The target is a quercetin dioxygenase-like cupin family protein from Flavobacteriales.

Target sequence: MEQIDVKIGEIGTKVLFETEHVKVWDLTLAPGEATKWHKHQMDYMFVVVKNGKVATEYINGEIENQDDEIGIVDFRKKDIPHRLVNNDNQEYKNIVVEFKATFSED

Starting binder, a minibinder: QKYDFDLEKLAKAIKEKVAGVKDVPGLVEKIIKSLKKNAKKHREAAKKNLEGIRLIFAVIAKALNPENYEAIMAEIEKILQ

Computed backbone of the complex, before any changes:
Amino acid sequence: MEQIDVKIGEIGTKVLFETEHVKVWDLTLAPGEATKWHKHQMDYMFVVVKNGKVATEYINGEIENQDDEIGIVDFRKKDIPHRLVNNDNQEYKNIVVEFKATFSED
Amino acid sequence: QKYDFDLEKLAKAIKEKVAGVKDVPGLVEKIIKSLKKNAKKHREAAKKNLEGIRLIFAVIAKALNPENYEAIMAEIEKILQ
Repeated sequence: MEQIDVKIGEIGTKVLFETEHVKVWDLTLAPGEATKWHKHQMDYMFVVVKNGKVATEYINGEIENQDDEIGIVDFRKKDIPHRLVNNDNQEYKNIVVEFKATFSED
Repeated sequence: QKYDFDLEKLAKAIKEKVAGVKDVPGLVEKIIKSLKKNAKKHREAAKKNLEGIRLIFAVIAKALNPENYEAIMAEIEKILQ
């Protein structure tokens, strides 16, 4: 519980689709733009549809840099609050899929 | 569950999101290859979320490479075993 207290917002730019199985987000970031701080309450994946050098910034101060290449699919477990930052000089896009089978409110 | 209309809405949104991509079938091939690598690496996560993965990749296949839908879904099912 040694985390910075931040306001938790939505994961992506807008919700594209939601069923009993999934919640699907459009995530689009202009150069230098960041998502809101958010917490996935379930496992998720993202599918990269436009390249970008991005960073996941965690509430505990840790930063994970990654070069997201178009076509990449990457699974992630639910984790502490974080945000995604576009450190590239071009627009970054992905689709985020949250998997409701793993939901918990913890 | 009757999500047919909602699934077409998602398919349209996905199409629009990749509208600038020059080789959309090639993108689908990259996506499937990456899913295969990731599902192998994260077998428990893939099994736990099987229905969600199946659903979203069915929509991706229908939206972006419908001519090869059945072949893509056969590959997806093979990956998820």

Every structure and every outcome described here is a computed view of the interface, not a laboratory result.

The first step tried S34M on the working design, meaning the best version so far, which at this point was the starting binder. The mutant underperformed in silico by a wide margin, so the working design stayed as it was. Ser34 sits midway along the binder's second helix, where it packed against the target's Ile72 and Val73 and its side chain hydrogen-bonded to the backbone of Val73. With Met34, the model no longer placed the binder with confidence. A likely reason is size: methionine is much bulkier than serine, and this spot seems to have little room.

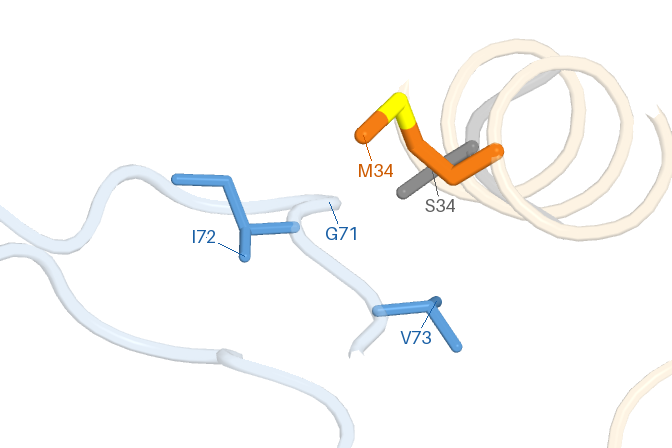
S34M, with the old side chain in gray, the new one in orange and the target's Gly71, Ile72 and Val73 in blue. Only one of the repeated predictions is pictured each time, with dashes for its possible hydrogen bonds; only those that persist from model to model count as bonds in the text.

The second step was V18A, near the end of the binder's first helix. The modelled interaction became much weaker, and the mutation was not kept. Val18 had packed against the target's Val49, while the smaller Ala18 made no lasting contact with the target. Losing that hydrophobic contact probably contributed, though a single contact hardly explains so large a drop.

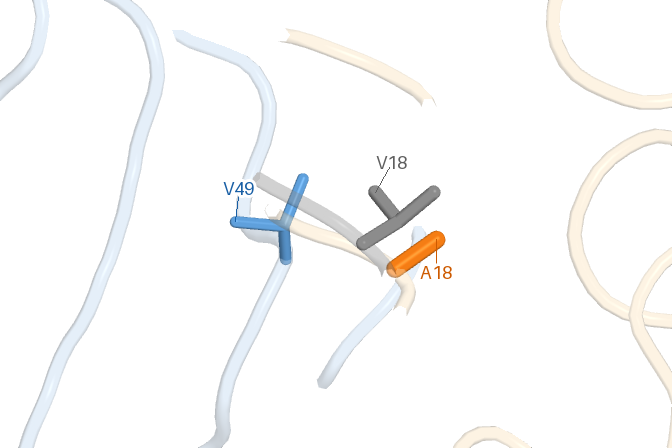
V18A, drawn with the target's Val49.

Step three, F57L, changed a residue toward the far end of helix 2. Predicted affinity was essentially unchanged, and the working design kept Phe57. The phenylalanine had packed on the target's Met45 and Val73; Leu57 held neither contact steadily. Elsewhere, the binder's Val21 picked up a contact with the target's Ile70, which may have offset part of the loss.

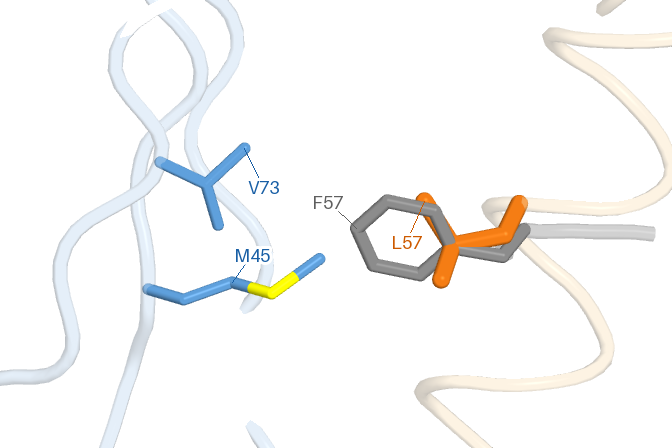
F57L, drawn with the target's Met45 and Val73.

Step four was D6N, in the loop before helix 1. It performed on a par with the working design in silico, which therefore stayed the same. Both Asp6 and Asn6 packed on the target's Phe17. The two side chains are nearly the same size, and the negative charge that was removed had no charged partner on the target, which plausibly explains the flat result.

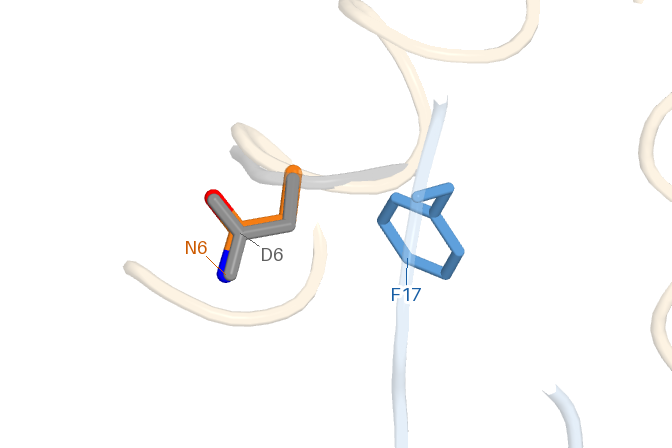
D6N, drawn with the target's Phe17.

In step five, A13V/I31E altered both helices at once. The result was a large predicted loss, and neither mutation was carried forward. In helix 1, Ala13 had only grazed the target's Leu16. In helix 2, Ile31 had packed on the target's Val47 and Gly71. The double mutant gave no trustworthy placement on the target. A charged glutamate facing a hydrophobic patch is the more obvious suspect, but the two changes were not separated.

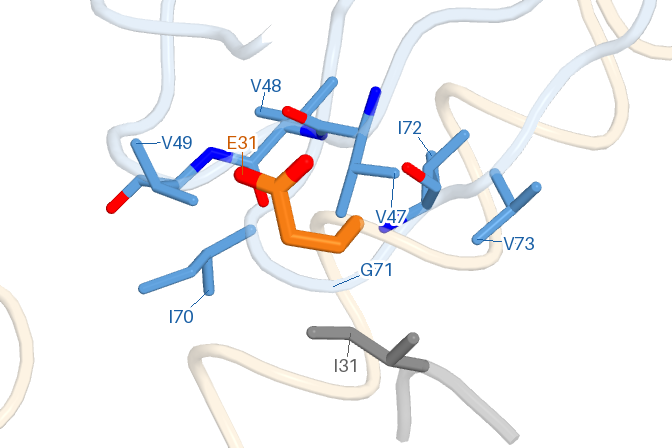
I31E, laid onto the earlier design's pose, with target residues including Val47, Gly71 and Val73.

Step six was L7I, at the start of helix 1. Its predicted affinity neither rose nor fell appreciably, and Leu7 was retained. Leucine and isoleucine both packed on the target's Phe17. They are hydrophobic side chains of equal size, so an even result is what one might expect.

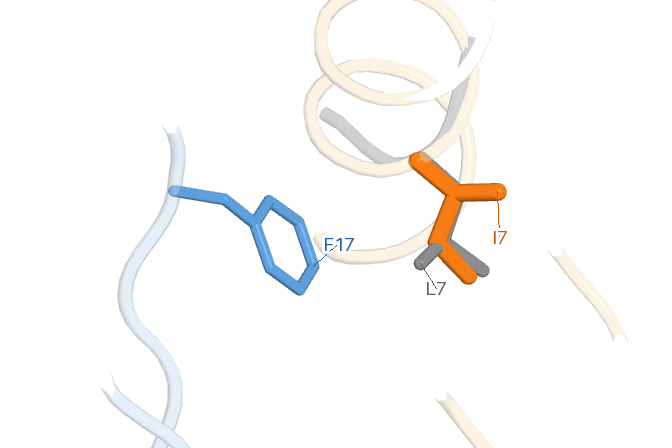
L7I, drawn with the target's Phe17.

Step seven returned to the middle of helix 2 with S34Q. Predicted affinity decreased sharply, and the working design kept its serine. Ser34's contacts with the target's Ile72 and Val73, and its hydrogen bond to the Val73 backbone, were replaced by a pose the model could not vouch for. Glutamine is polar and can hydrogen-bond too, so the inference is that its extra length, not a lack of polarity, was the problem.

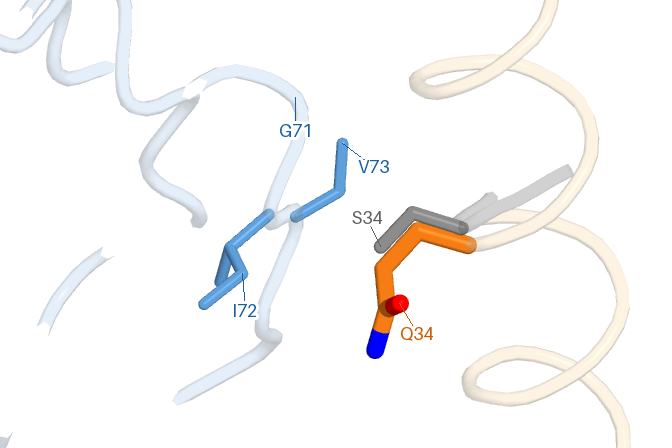
S34Q, drawn with the target's Gly71, Ile72 and Val73.

Step eight tested S34I at the same position. The modelled interaction was far weaker, and the mutation was dropped. Once more, the serine's packing and its hydrogen bond to Val73 gave way to an unreliable placement. Isoleucine suits the hydrophobic neighbors, Ile72 and Val73, but it is larger than serine and cannot make the hydrogen bond; its bulk is the likelier fault, since glutamine failed here as well.

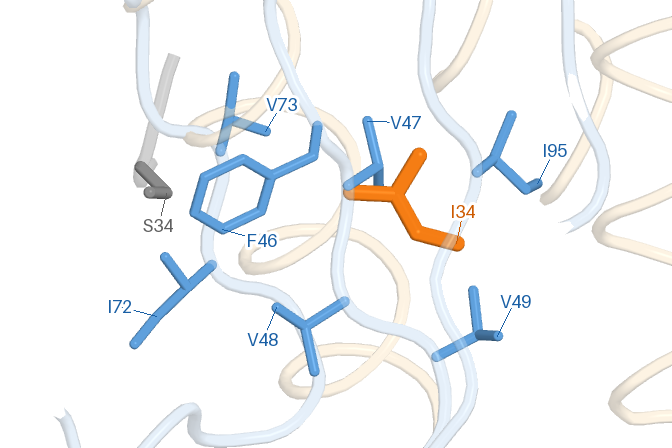
S34I, laid onto the earlier design's pose, with target residues including Val47, Ile72 and Val73.

Step nine was A45M, farther along helix 2. It outperformed the working design in silico and became the new working design. Ala45 had made no steady contact with the target. Met45 packed on the target's Asp43, Phe75, Arg76 and Lys77. The gain plausibly comes from a longer hydrophobic side chain reaching a surface, Phe75 in particular, that alanine was too short to cover.

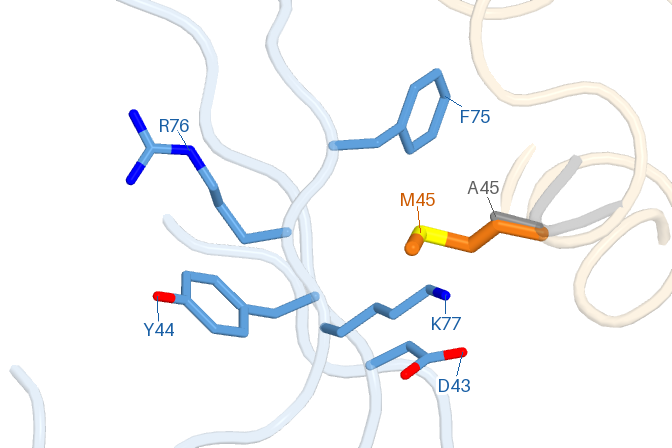
A45M, drawn with the target's Asp43, Tyr44, Phe75, Arg76 and Lys77.

Step ten paired Y3K/N49M, one mutation in the loop at the start of the binder and one in helix 2. Together they left the prediction roughly level, so the working design did not change. Tyr3 had packed on the target's Thr19 and Glu20, and Lys3 lost both. Asn49 had packed on Phe99, whereas Met49 touched Phe75, Phe99 and Thr102. The binder's Glu51 also lost its contact with the target's His21. Gains in one place may have balanced losses in another, but the pair cannot be untangled.

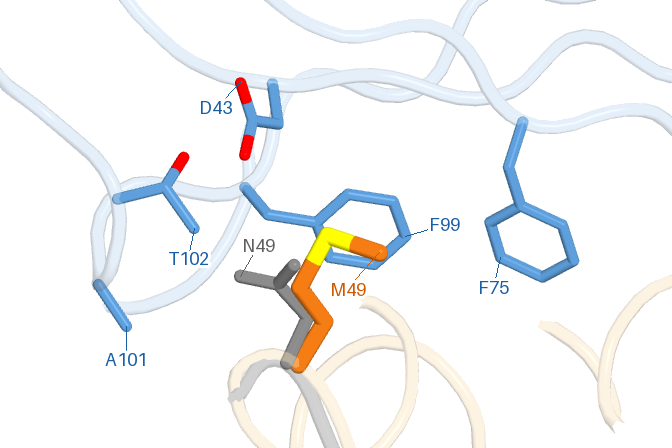
N49M, drawn with target residues including Phe75, Phe99 and Thr102.

Step eleven combined Y3L/I53Y. The modelled interaction was neither clearly stronger nor clearly weaker, and both original residues stayed. Leu3 lost the tyrosine's contacts with the target's Thr19 and Glu20. In helix 2, Ile53 had packed on Phe75 and Phe99, while Tyr53 kept only Phe75. Other contacts shifted in both directions: the binder's Ile14 gained Phe17, for example, while its Ser34 lost its packing on Val73. This mixed picture fits a flat result without assigning it to either mutation.

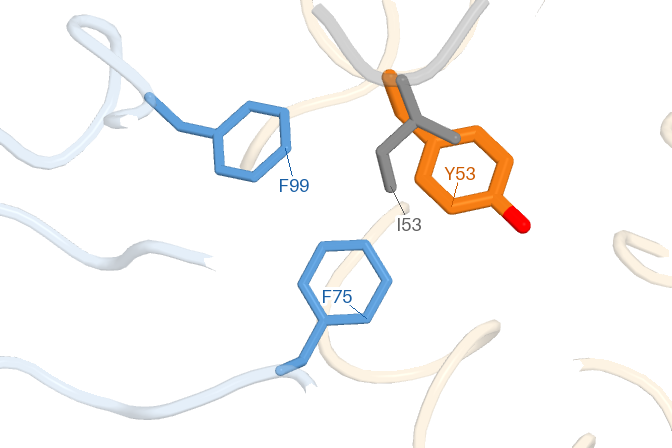
I53Y, drawn with the target's Phe75 and Phe99.

Step twelve was A13E, in helix 1. It brought a predicted gain and was carried forward, joining A45M in the working design. Ala13 had packed on the target's Leu16; Glu13 packed on Phe17 instead. Nearby, the binder's Ile14 also reached Phe17, Val21 touched Ile70 and Leu55 touched Thr19. The longer side chain probably helps by covering more of the target, as no partner for its charge appears in the model.

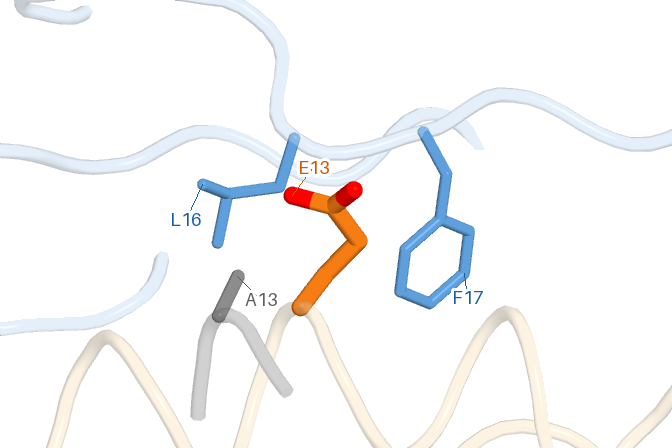
A13E, drawn with the target's Leu16 and Phe17.

Step thirteen, I53V/F57D, changed two helix 2 residues together. It underperformed heavily in silico, and the working design was left alone. Ile53 had packed on the target's Phe75 and Phe99, and Phe57 on Met45 and Val73. With both replaced, confidence in the binding pose disappeared. Putting a charged aspartate beside Met45 and Val73 looks more harmful than trimming isoleucine to valine, but that remains a guess, as neither was tested alone.

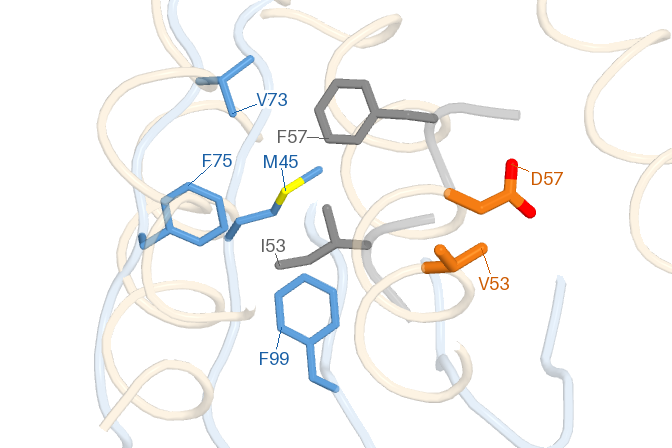
I53V/F57D, laid onto the earlier design's pose, with the target's Met45, Val73, Phe75 and Phe99.

Step fourteen was E51A, also in helix 2. Predicted affinity barely moved, and Glu51 remained. Both the glutamate and the smaller alanine packed on the target's His21. Since that contact survived, the charge and extra length of Glu51 seem to add little here.

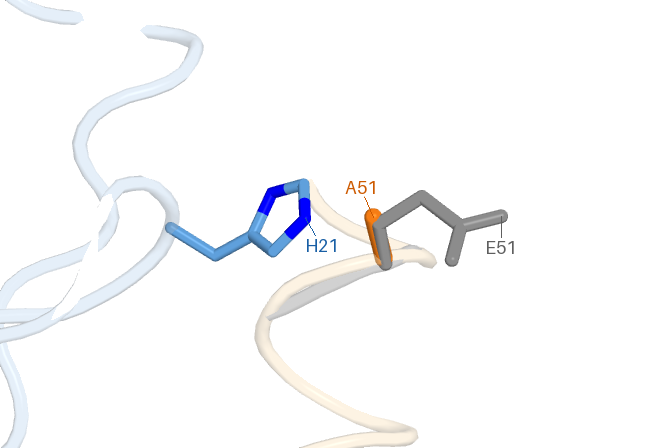
E51A, drawn with the target's His21.

Step fifteen joined V18Q/S34L, one mutation in each helix. The predicted loss was large, and neither was kept. Val18's packing on the target's Val49 and Ser34's contacts with Ile72 and Val73, including the backbone hydrogen bond, were no longer modelled with any certainty. Glutamine puts a polar group against a valine, and leucine is bulkier than serine; either could be to blame.

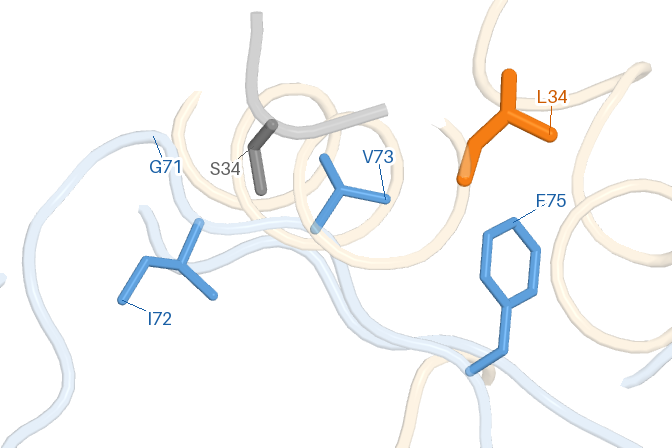
S34L, laid onto the earlier design's pose, with the target's Gly71, Ile72, Val73 and Phe75.

Step sixteen, K17E, reversed a charge in helix 1. It came out about even with the working design in silico, and Lys17 stayed. The lysine had formed a salt bridge with the target's Asp26, along with hydrogen bonds to Thr28 and to the backbone of Leu27 and Asn94. Glu17 sat uncomfortably near the like-charged Asp26 but formed salt bridges with the target's Lys14 and Lys93. The new charge pairs may have made up for the lost one.

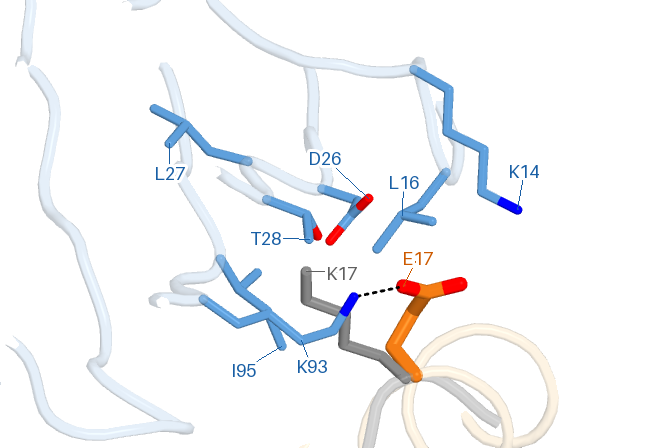
K17E, drawn with target residues including Lys14, Asp26, Thr28 and Lys93.

Step seventeen was S34F/M45Q, both in helix 2. The modelled interaction weakened greatly, and the working design held. Ser34 lost its place against Ile72 and Val73, and Met45 its packing on the target's Asp43, Phe75, Arg76 and Lys77, with no dependable pose in their stead. Phenylalanine's bulk at position 34 is a plausible cause, though the contribution of M45Q is unknown.

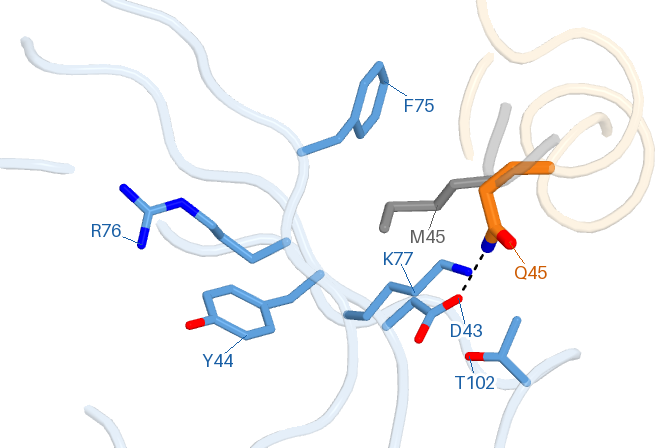
M45Q, drawn with target residues including Asp43, Phe75, Arg76 and Lys77.

Step eighteen paired H42A/L55E in helix 2. The double mutant outperformed the working design in silico, and both mutations were carried forward. His42 had packed on the target's Phe75, and Ala42 still did. Leu55 had packed on Thr19 and His21; Glu55 kept those contacts and added hydrogen bonds to both. The binder's Tyr3 also gained a hydrogen bond to Glu18, while a few contacts around Asn38, Met45 and Asn49 were lost. A polar side chain suits Thr19 and His21, which may explain the gain, but the two mutations were not tested apart.

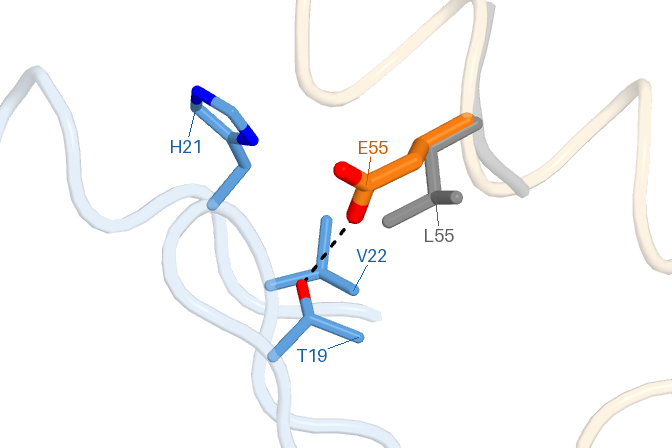
L55E, drawn with the target's Thr19, His21 and Val22.

Step nineteen was G52E, in helix 2. Predicted affinity fell steeply, and Gly52 was kept. The glycine had made only marginal contact with the target's His21, Val22 and Phe99, and with Glu52 the model lost its grip on how the binder sits. Glycine has no side chain to speak of, so glutamate probably brought more bulk than this close spot allows.

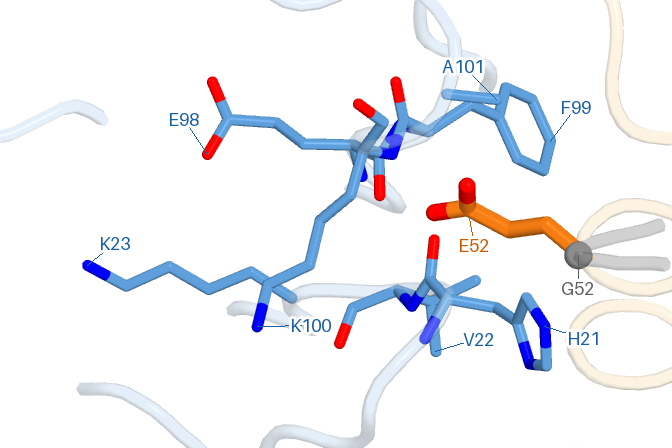
G52E, laid onto the earlier design's pose, with target residues including His21, Val22 and Phe99.

The best design overall was therefore the one from step eighteen, carrying A13E/H42A/A45M/L55E. It was predicted to be far better than the starting binder.

Final binder: QKYDFDLEKLAKEIKEKVAGVKDVPGLVEKIIKSLKKNAKKAREMAKKNLEGIREIFAVIAKALNPENYEAIMAEIEKILQ

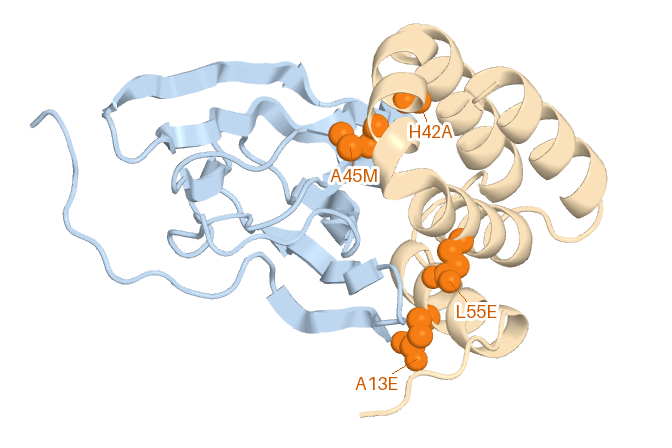
The whole final complex, with the target in pale blue, the binder in pale orange and the side chains that differ from the start as orange spheres.

For this target, the predictions favor a small serine at binder position 34, packed against Ile72 and Val73 and hydrogen-bonded to the Val73 backbone. Every replacement tried there was larger, and every one came with a large predicted loss, although leucine and phenylalanine were tested only alongside other mutations. Gly52 likewise seems to need to stay small.

Hydrophobic side chains are favored where the binder meets the target's hydrophobic strands. Val18 against Val49 is the clearest case, since trimming it to alanine was costly. Ile31 against Val47 and Gly71, and Phe57 near Met45, probably belong here too: designs with an acidic residue at either position fared badly, but always with a second mutation present. Leucine was tolerated at 57. At position 45, a long hydrophobic methionine over Phe75 beat alanine.

Near the target's Phe17, Thr19 and His21, the predictions favor longer or polar side chains: glutamate at 13, and probably glutamate at 55, whose benefit was never separated from that of H42A. Position 17 accepted either charge, perhaps because the target offers both acidic and basic partners nearby. Positions 6, 7 and 51 tolerated the single changes tried, so they look like poor places to seek large gains. What to avoid, above all, is added bulk at 34 or 52 and the loss of the hydrophobic contact at 18.